The target is a putative metallo-beta-lactamase domain protein from leotiomyceta (orthologue of AFUA_3G00280).

Target sequence: MPLTTYHLSSSTKGLSSITTLIVGTEEAVLIDPPFLKPDGEAVTSWIKKTSSKPLKAVFVTHHHPDHFFSANSIFEAFPEAKFYAAPYVLAGINREYEDKVKYWPSVFGAENVHVAPRRPEAFDFSFFVLNGDPASPVVLLGPLQGDSVDHTLFWLPSEKTIITGDAVYGRSTHVWVEEVETPALLEAWNKTLRLIAALQPTKLIPGHMETGWELDAQEDLAHTQRYLDLFSEKVTHAPKKASVQELFDFFKGQFPQCTENLEFFLGHLSNQYGEGGQVWEENRHHNVGVRTVEGLNGYWFK

Starting binder sequence: MKPKKFEIFNDKYYKKKGNIFLAEPFAYRFFDLVEENGIDMAEALDIMYKNSDKFNEFYEKYGDLESEELLRKLIELIKSLQ

The predicted pose of the binder on its target:
């Protein structure tokens, strides 16, 4: 009667993002399609090998392309499934959509990246229950801060399982911190990690984990927390900015097991990360928006 | 699949406040208050989804209160359902 969760890591080029399949007695749902077309095709085959249950819905944890861009491939195979994201996730997808569909095909080519990725519709509900599993809800927690604003975390209380998106990275990967532009955003992410710890999950499915690694709720949570603590010390609250080369060498040295995608995570650091870094400019395809304590107060307490 | 809604995650606050339903200040303040009151976090969420009709009624009655007063009353409702 409990739900079963299965996960699949995407390719190294797809940043080893994790797709999750939740399988119930009568139905299944998917969380976070991967980035690239080949990875989306692999997910389609994996769903069919893993479960015979009809796929009823696909969800997105947050607006980064590596968590939805290959959705087209999945819906070709499962055309009756619905595509959902929380309203704040959908808002983030729409905010960045034109920049992302211009940028990523120019990097990988149209044979590897959908030029018109399908977008979800809004799912403005707090939990759902799959048919046949009335005692096993899936609870949507958000908006919460992860490596971007506006994450949905998926909590399965009966299974003590949390699907975090990029609020937690597996211990095999560096962490995307380039969008943590203010001390307030860093504090919010630390509070998300505290919430996850307070739920005492026995299983945690992070947003990224390389093939060949095993899930470990305590170690993956601790990895992400240590990364943020070092980022806080070396960047956010540093009395003087280090150079981007010093930061590259430091983070590479602190996480020697994290060998894939070094150029993505550390190679082209921005100026808020360190001296000599790139200035985020007009062609920036990330649109974090201003999320300070004052900005949040303006939304929060009207 | 049968979705359900309850007020703390309710679109009334989300739509009224833009992207701030469970936005970092409100949601994190709620979680801080759960901990401060010695309530197990998983139990708090269990109480809320299992009693979603009562939490929806709560927000019908109190949804326009200032957030600290709203959160205080929300914690009292959770305690009453333990």
């Amino acid at each position: 009667m409990p739900l079963t969760t299965y996960h699949l890591s995407s390719s190294t080029k797809g940043l080893s993002s994790i797709t999750t399949l939740i399988v119930g007695t009568e139905e299944a749902v998917l969380i976070d399609p991967p980035f690239l077309k080949p990875d989306g095709e692999a997910v389609t085959s994996w769903i069919k090998k893993t479960s015979s249950k009809p796929l009823k819905a696909v969800f997105v944890t947050h607006h980064h392309p590596d968590h939805f861009f290959s959705a087209n491939s999945i819906f070709e195979a499962f055309p009756e499934a619905k595509f959902y994201a929380a309203p704040y996730v959908l808002a983030g997808i729409n905010r960045e959509y034109e920049d992302k569909v211009k940028y990523w095909p120019s990097v990988f080519g149209a044979e590897n990246v959908h030029v018109a990725p399908r977008r979800p519709e809004a799912f403005d509900f707090s939990f759902f229950v799959l048919n046949g599993d009335p005692a096993s809800p899936v609870v949507l927690l958000g908006p919460l801060q992860g490596d971007s604003v506006d994450h949905t975390l998926f909590w399965l209380p009966s299974e003590k399982t949390i699907i975090t998106g990029d609020a937690v990275y597996g211990r095999s990967t560096h962490v995307w911190v380039e969008e943590v532009e203010t001390p307030a955003l860093l504090e919010a992410w630390n509070k998300t990690l505290r919430l996850i710890a307070a739920l005492q999950p026995t299983k945690l499915i992070p947003g990224h984990m390389e093939t060949g690694w095993e899930l470990d709720a305590q170690e993956d949570l601790a990895h992400t927390q240590r990364y943020l603590d070092l980022f806080s010390e070396k960047v956010t609250h540093a009395p003087k900015k280090a150079s981007v080369q010093e930061l590259f060498d430091f983070f590479k040295g602190q996480f020697p097991q994290c060998t894939e995608n070094l150029e993505f995570f550390l190679g082209h650091l921005s100026n808020q990360y360190g001296e000599g870094g790139q200035v985020w400019e007009e062609n920036r395809h990330h649109n974090v928006g201003v999320r300070t304590v004052e900005g949040l107060n303006g939304y929060w307490f009207k | 699949m049968k979705p359900k809604k309850f007020e703390i995650f309710n679109d009334k606050y989300y739509k009224k406040k833009g992207n701030i339903f469970l936005a970092e200040p409100f949601a994190y303040r709620f979680f801080d208050l759960v901990e401060e009151n010695g309530i197990d976090m998983a139990e708090a969420l269990d109480i809320m989804y299992k009693n979603s009709d009562k939490f929806n009624e709560f927000y019908e009655k109190y949804g326009d209160l200032e957030s600290e007063e709203l959160l205080r009353k929300l914690i009292e409702l959770i305690k009453s359902l333990q």

All structures and binding outcomes here were predicted, and none has been checked by experiment.

## Round 1: D11F+A42G

With D11F+A42G, predicted binding stayed about level with the starting design, which remained the parent sequence. In the binder's first helix, D11 had lain against the like-charged target D124, whereas F11 rested on target Y88 and P143. G42, in the third helix, gave up a faint contact with target W155. The pose shifted, and exchanging a likely repulsion for nonpolar contact brought no evident net benefit.

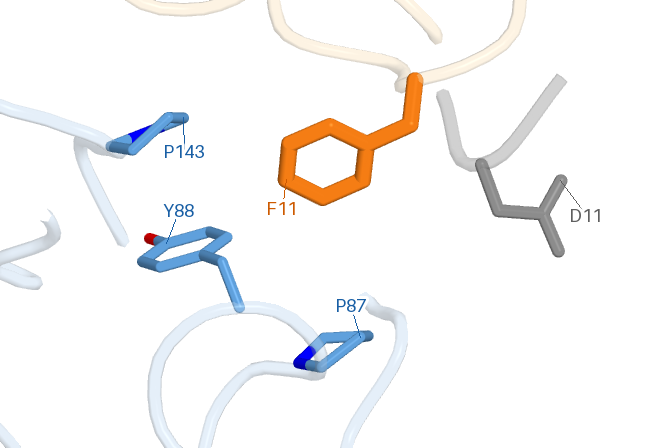
D11F near target P87, Y88 and P143, with the old binder laid onto the new pose, the old side chain gray, the new one orange and target residues blue. These views use one predicted model apiece and draw its polar contacts as dashes; the text counts only contacts that most of the models share.

## Round 2: F6E+F9A+A27I+F31M

For the F6E+F9A+A27I+F31M variant, modelled binding was about the same, and the parent sequence was kept. Binder loop positions 6 and 9 lost their rings and their hold around target S126 and F127. In the second helix, I27 reached target G142 and L144, while M31 stayed on target L195. Gains may have offset losses, although the binder also adopted a different pose.

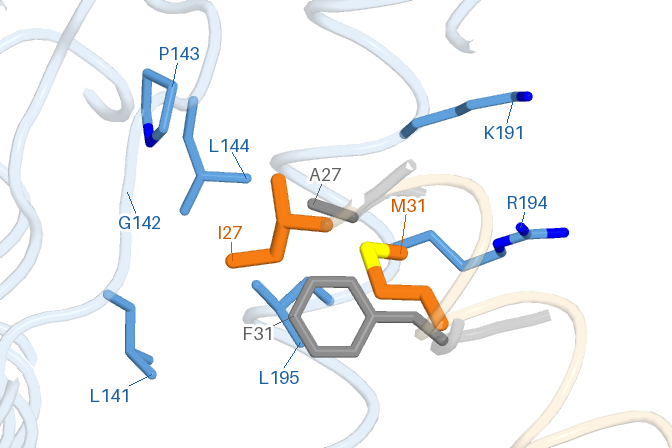
A27I and F31M beside target G142, L144 and L195.

## Round 3: M1L+K2Y+D46L+S67Y

Following M1L+K2Y+D46L+S67Y, the binder was expected to bind far less tightly, and the changes were dropped. Binder M1 had nestled among target A57, F59, Y84, F123, F128 and L130, while K2 paired its backbone with target V129. Neither replacement kept a steady contact. In the shifted pose, third-helix L46 met target P157 as binder Y49 left it, and fourth-helix Y67 made no lasting contact. Release of both N-terminal residues was a plausible cause, but no change was tested alone.

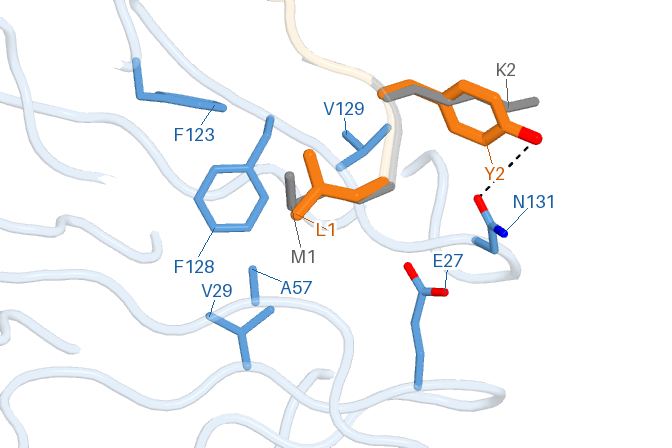
M1L and K2Y with target A57, F123, F128 and V129.

## Round 4: P3M+I20P+E24Q+M41F

In the P3M+I20P+E24Q+M41F variant, the binder's predicted hold on the target was stronger, and this became the parent sequence. In the second helix, E24 had formed a salt bridge with target R291. Q24 instead lay along target P143, L144 and Q145, hydrogen bonding to Q145 and to the backbone of Q145 and D150. An amide can donate hydrogen bonds where a carboxylate cannot, which may have suited this loop.

Binder M3 kept the first strand's contacts with target F123 and F125, P20 let go of target W300, and third-helix F41 covered target L195 and L199. The pose also shifted, so the gain belonged to the set as a whole.

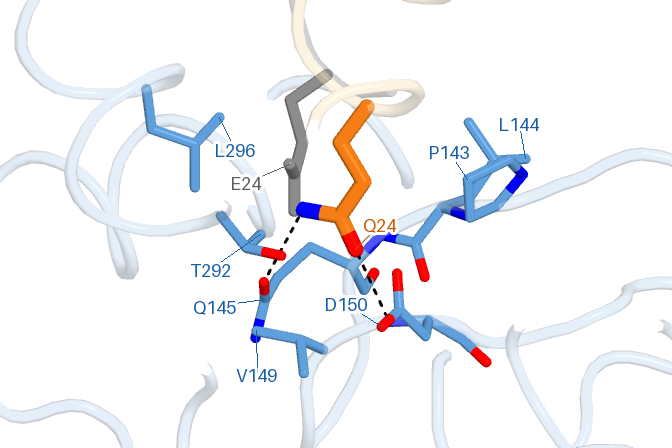
E24Q with target P143, L144, Q145 and D150.

## Round 5: F21L+L22F

The F21L+L22F variant's computed affinity was roughly maintained, leaving the parent sequence in place. Both second-helix positions had only grazed the target. L21 now met target R291 and G295, and F22 met target Y299, but these added contacts apparently counted for little.

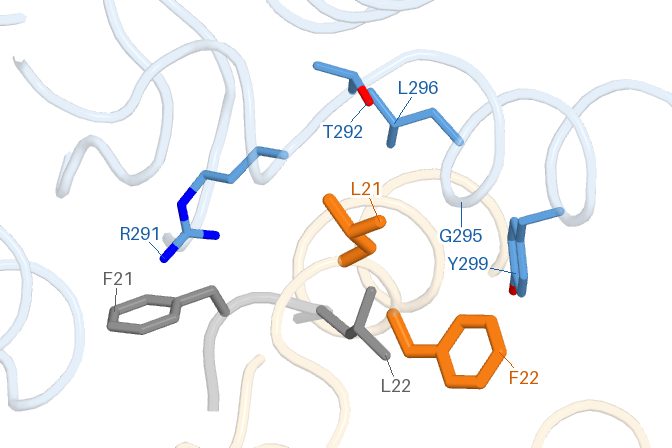
F21L and L22F near target R291, G295 and Y299, with the old binder laid onto the new pose.

## Round 6: K2E+F6Y

As a result of K2E+F6Y, predicted affinity was neither appreciably gained nor lost, and neither change was kept. Binder E2 still paired with target V129, as suits a backbone bond that needs no particular side-chain charge. Binder Y6 lay on target S126 and F127 just as phenylalanine had, its hydroxyl finding no new partner.

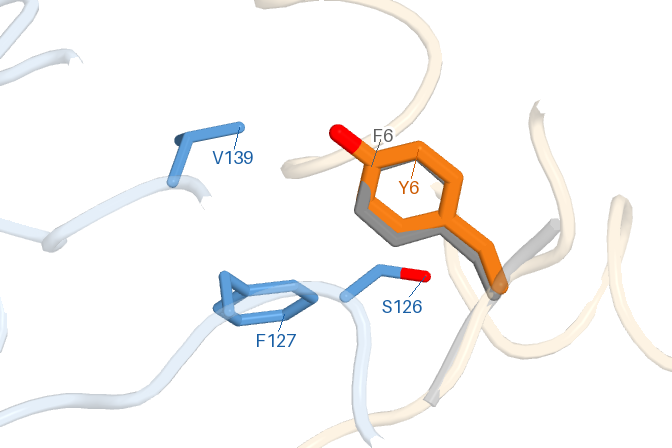
F6Y beside target S126, F127 and V139.

## Round 7: F6Y+F21A+A23K+E35H

With F6Y+F21A+A23K+E35H, modelled binding stayed close to that of the parent sequence, which was retained. Binder Y6 again preserved its loop contacts. In the second helix, A21 lost a marginal contact, K23 touched target P143 as alanine had, and H35 gave up a salt bridge to target R194. That charge pair therefore seemed dispensable.

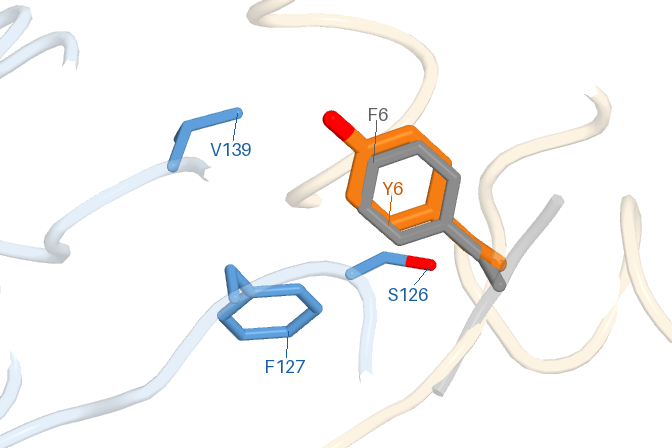
F6Y with target S126, F127 and V139.

## Round 8: M1I+K5F+E7Q+L45I

For the M1I+K5F+E7Q+L45I variant, binding was predicted to be little changed, and the parent sequence stood. Binder I1 traded methionine's wider contacts for target F127 and F128. Binder K4 lost its backbone pairing and F5 lost lysine's salt bridge to target D124, but the F5 backbone and Q7 both hydrogen bonded to target S126. In the third helix, I45 touched target V139 in place of L141. The N-terminal segment seemed able to rearrange provided it stayed attached.

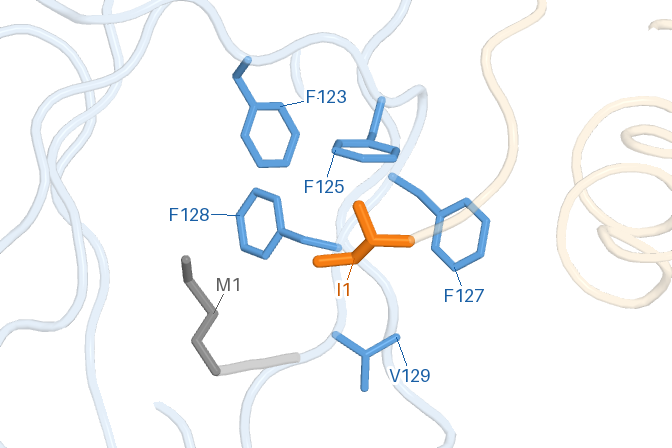
M1I near target F127 and F128, with the old binder laid onto the new pose.

## Round 9: F21D+L22A

Following F21D+L22A, the binder was expected to bind about as tightly as the parent sequence, which was kept. Binder D21 and its neighbour P20 settled against target R291, while A22 lost leucine's glancing contacts and Q24 lost its bond to the target Q145 backbone. As in round 5, this end of the second helix tolerated different side chains.

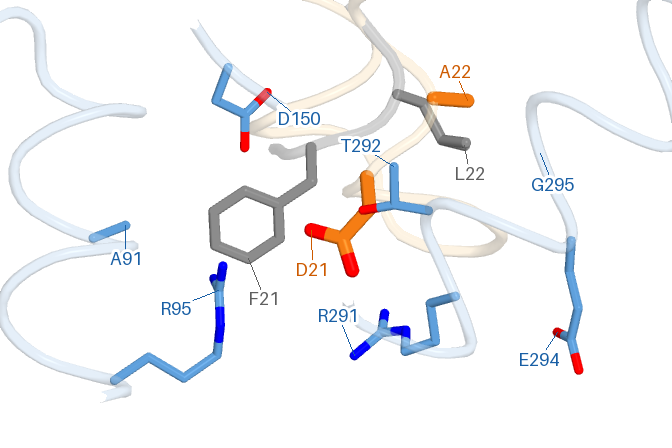
F21D and L22A near target R291, T292 and G295.

## Round 10: K5M+D11T

In the K5M+D11T variant, the modelled hold on the target was stronger, and both changes entered the parent sequence. Binder M5 stayed on target F125, a suitable partner for a flexible nonpolar chain, but lost the salt bridge to target D124, which binder K15 took over. T11 brushed target G142 and P143, where D11 had had no steady partner.

Elsewhere, binder I8 reached target S126 and binder F21 reached target D150, while K4 and Q24 lost some bonds to the target backbone. The benefit may have come from this wider adjustment, since the changed residues gained little direct contact.

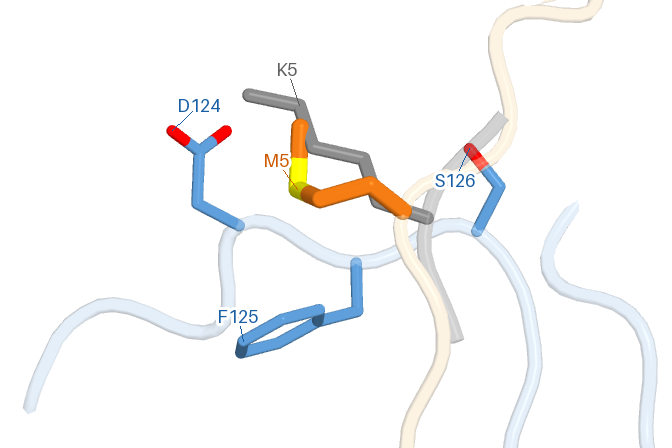
K5M beside target D124, F125 and S126.

## Round 11: L22A+D46S

The L22A+D46S variant's predicted affinity was essentially maintained, and the changes were not adopted. Binder position 22 lost target Y299, and position 46 lost a slight touch on target P157. Binder Y49 gained contact with target V139 and P157, so the losses were presumably either minor or compensated.

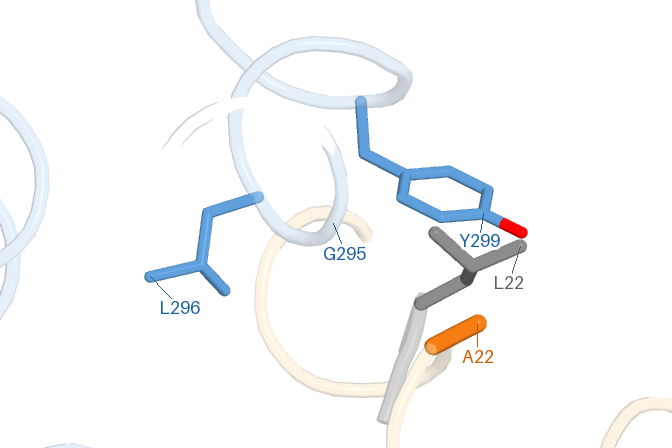
L22A near target G295, L296 and Y299.

## Round 12: K17Y+A42Q

As a result of K17Y+A42Q, computed affinity fell, and the parent sequence was retained. First-helix Y17 newly touched target K302 and bonded to its backbone, while Q42 lay on target L199 and bonded to Q200. However, binder F21 left target D150, and Q24 lost its bond to the target V149 backbone. Loosening there may have outweighed the gains, though the contacts did not clearly explain the result.

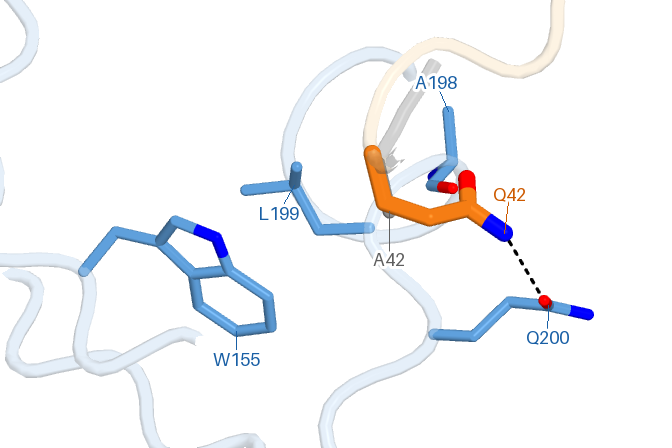
A42Q with target W155, L199 and Q200.

## Round 13: F21G+Y28F

With F21G+Y28F, predicted binding remained near that of the parent sequence, which stayed in place. Second-helix Y28 had hydrogen bonded to target T192 and the backbone of Q145 and A188. F28 lost those bonds but still sat against target L144, A188, K191 and W300, suggesting that the ring mattered more than its hydroxyl. G21 only skimmed the target, and new contacts from binder R29 and F31 may have compensated.

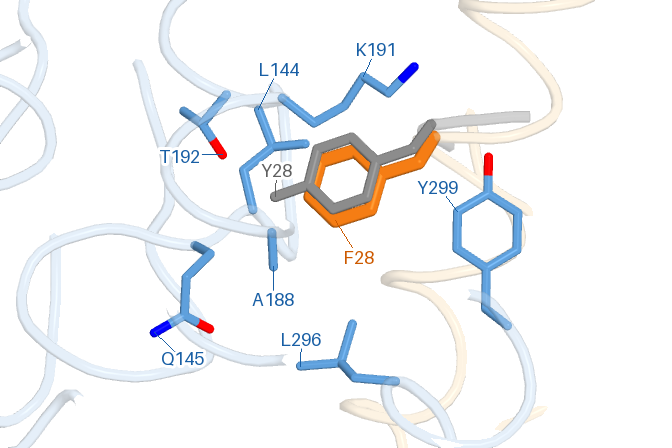
Y28F among target L144, Q145, A188, K191 and T192.

## Round 14: E7V+L45A

For the E7V+L45A variant, modelled binding deteriorated, and the changes were discarded. Binder E7 had made only a faint contact with target S126, which valine lost. L45 had rested on target L141, and alanine no longer reached the target. Losing this hydrophobic contact was the likelier cause, although binder M1 and I8 also lost contacts and neither change was isolated.

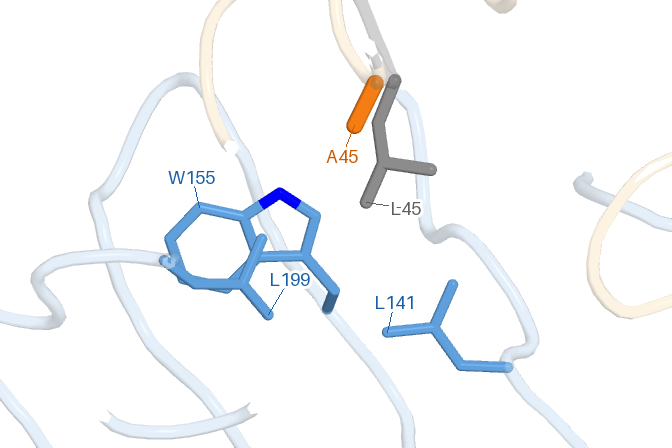
L45A near target L141, W155 and L199.

## Round 15: Q24D+L45F

Following Q24D+L45F, the binder was predicted to bind far less tightly, and the parent sequence was kept. Binder D24 gained a salt bridge to target R291, but lost glutamine's contacts with target L144, Q145 and V149 and brought negative charge close to target D150. The bulkier F45 touched target L141 and L199, and the pose shifted. Repulsion and lost hydrogen bonding at position 24 could explain the drop, though the larger ring may have contributed.

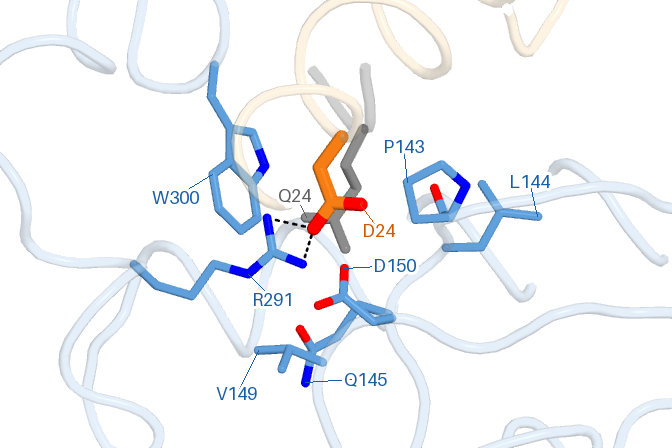
Q24D with target P143, Q145, V149, D150 and R291.

## What the predictions favored

The best design came from round 10 and carried P3M+K5M+D11T+I20P+E24Q+M41F.

Final binder sequence: MKMKMFEIFNTKYYKKKGNPFLAQPFAYRFFDLVEENGIDFAEALDIMYKNSDKFNEFYEKYGDLESEELLRKLIELIKSLQ

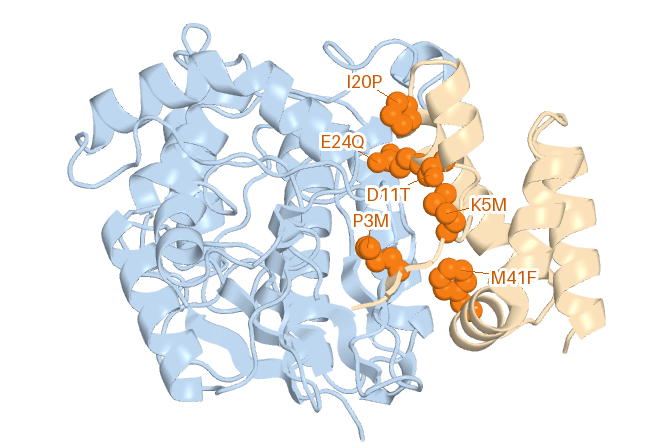
The final complex, with the target pale blue, the binder pale orange and side chains that differ from the start as orange spheres.

The predictions favored an attached binder N-terminus: a hydrophobic residue 1 against target F128, backbone pairing from residue 2 to target V129, and nonpolar residues 3 and 5 on target F125. In the second helix, they favored neutral glutamine at 24 along target P143 to Q145, and an aromatic ring at 28 against target L144, A188 and K191. Hydrophobic binder residues 31, 41 and 45 covered target L195, L199 and L141, with a medium-sized aliphatic chain apparently best suited to 45.

Binder positions 21 and 22 tolerated varied side chains, and extra contacts or salt bridges did not reliably help. Judging from changes made in combination, the things to avoid were detaching the first two residues, placing an acid at 24 near target D150, shrinking 45 to alanine, and enlarging 17 and 42 together.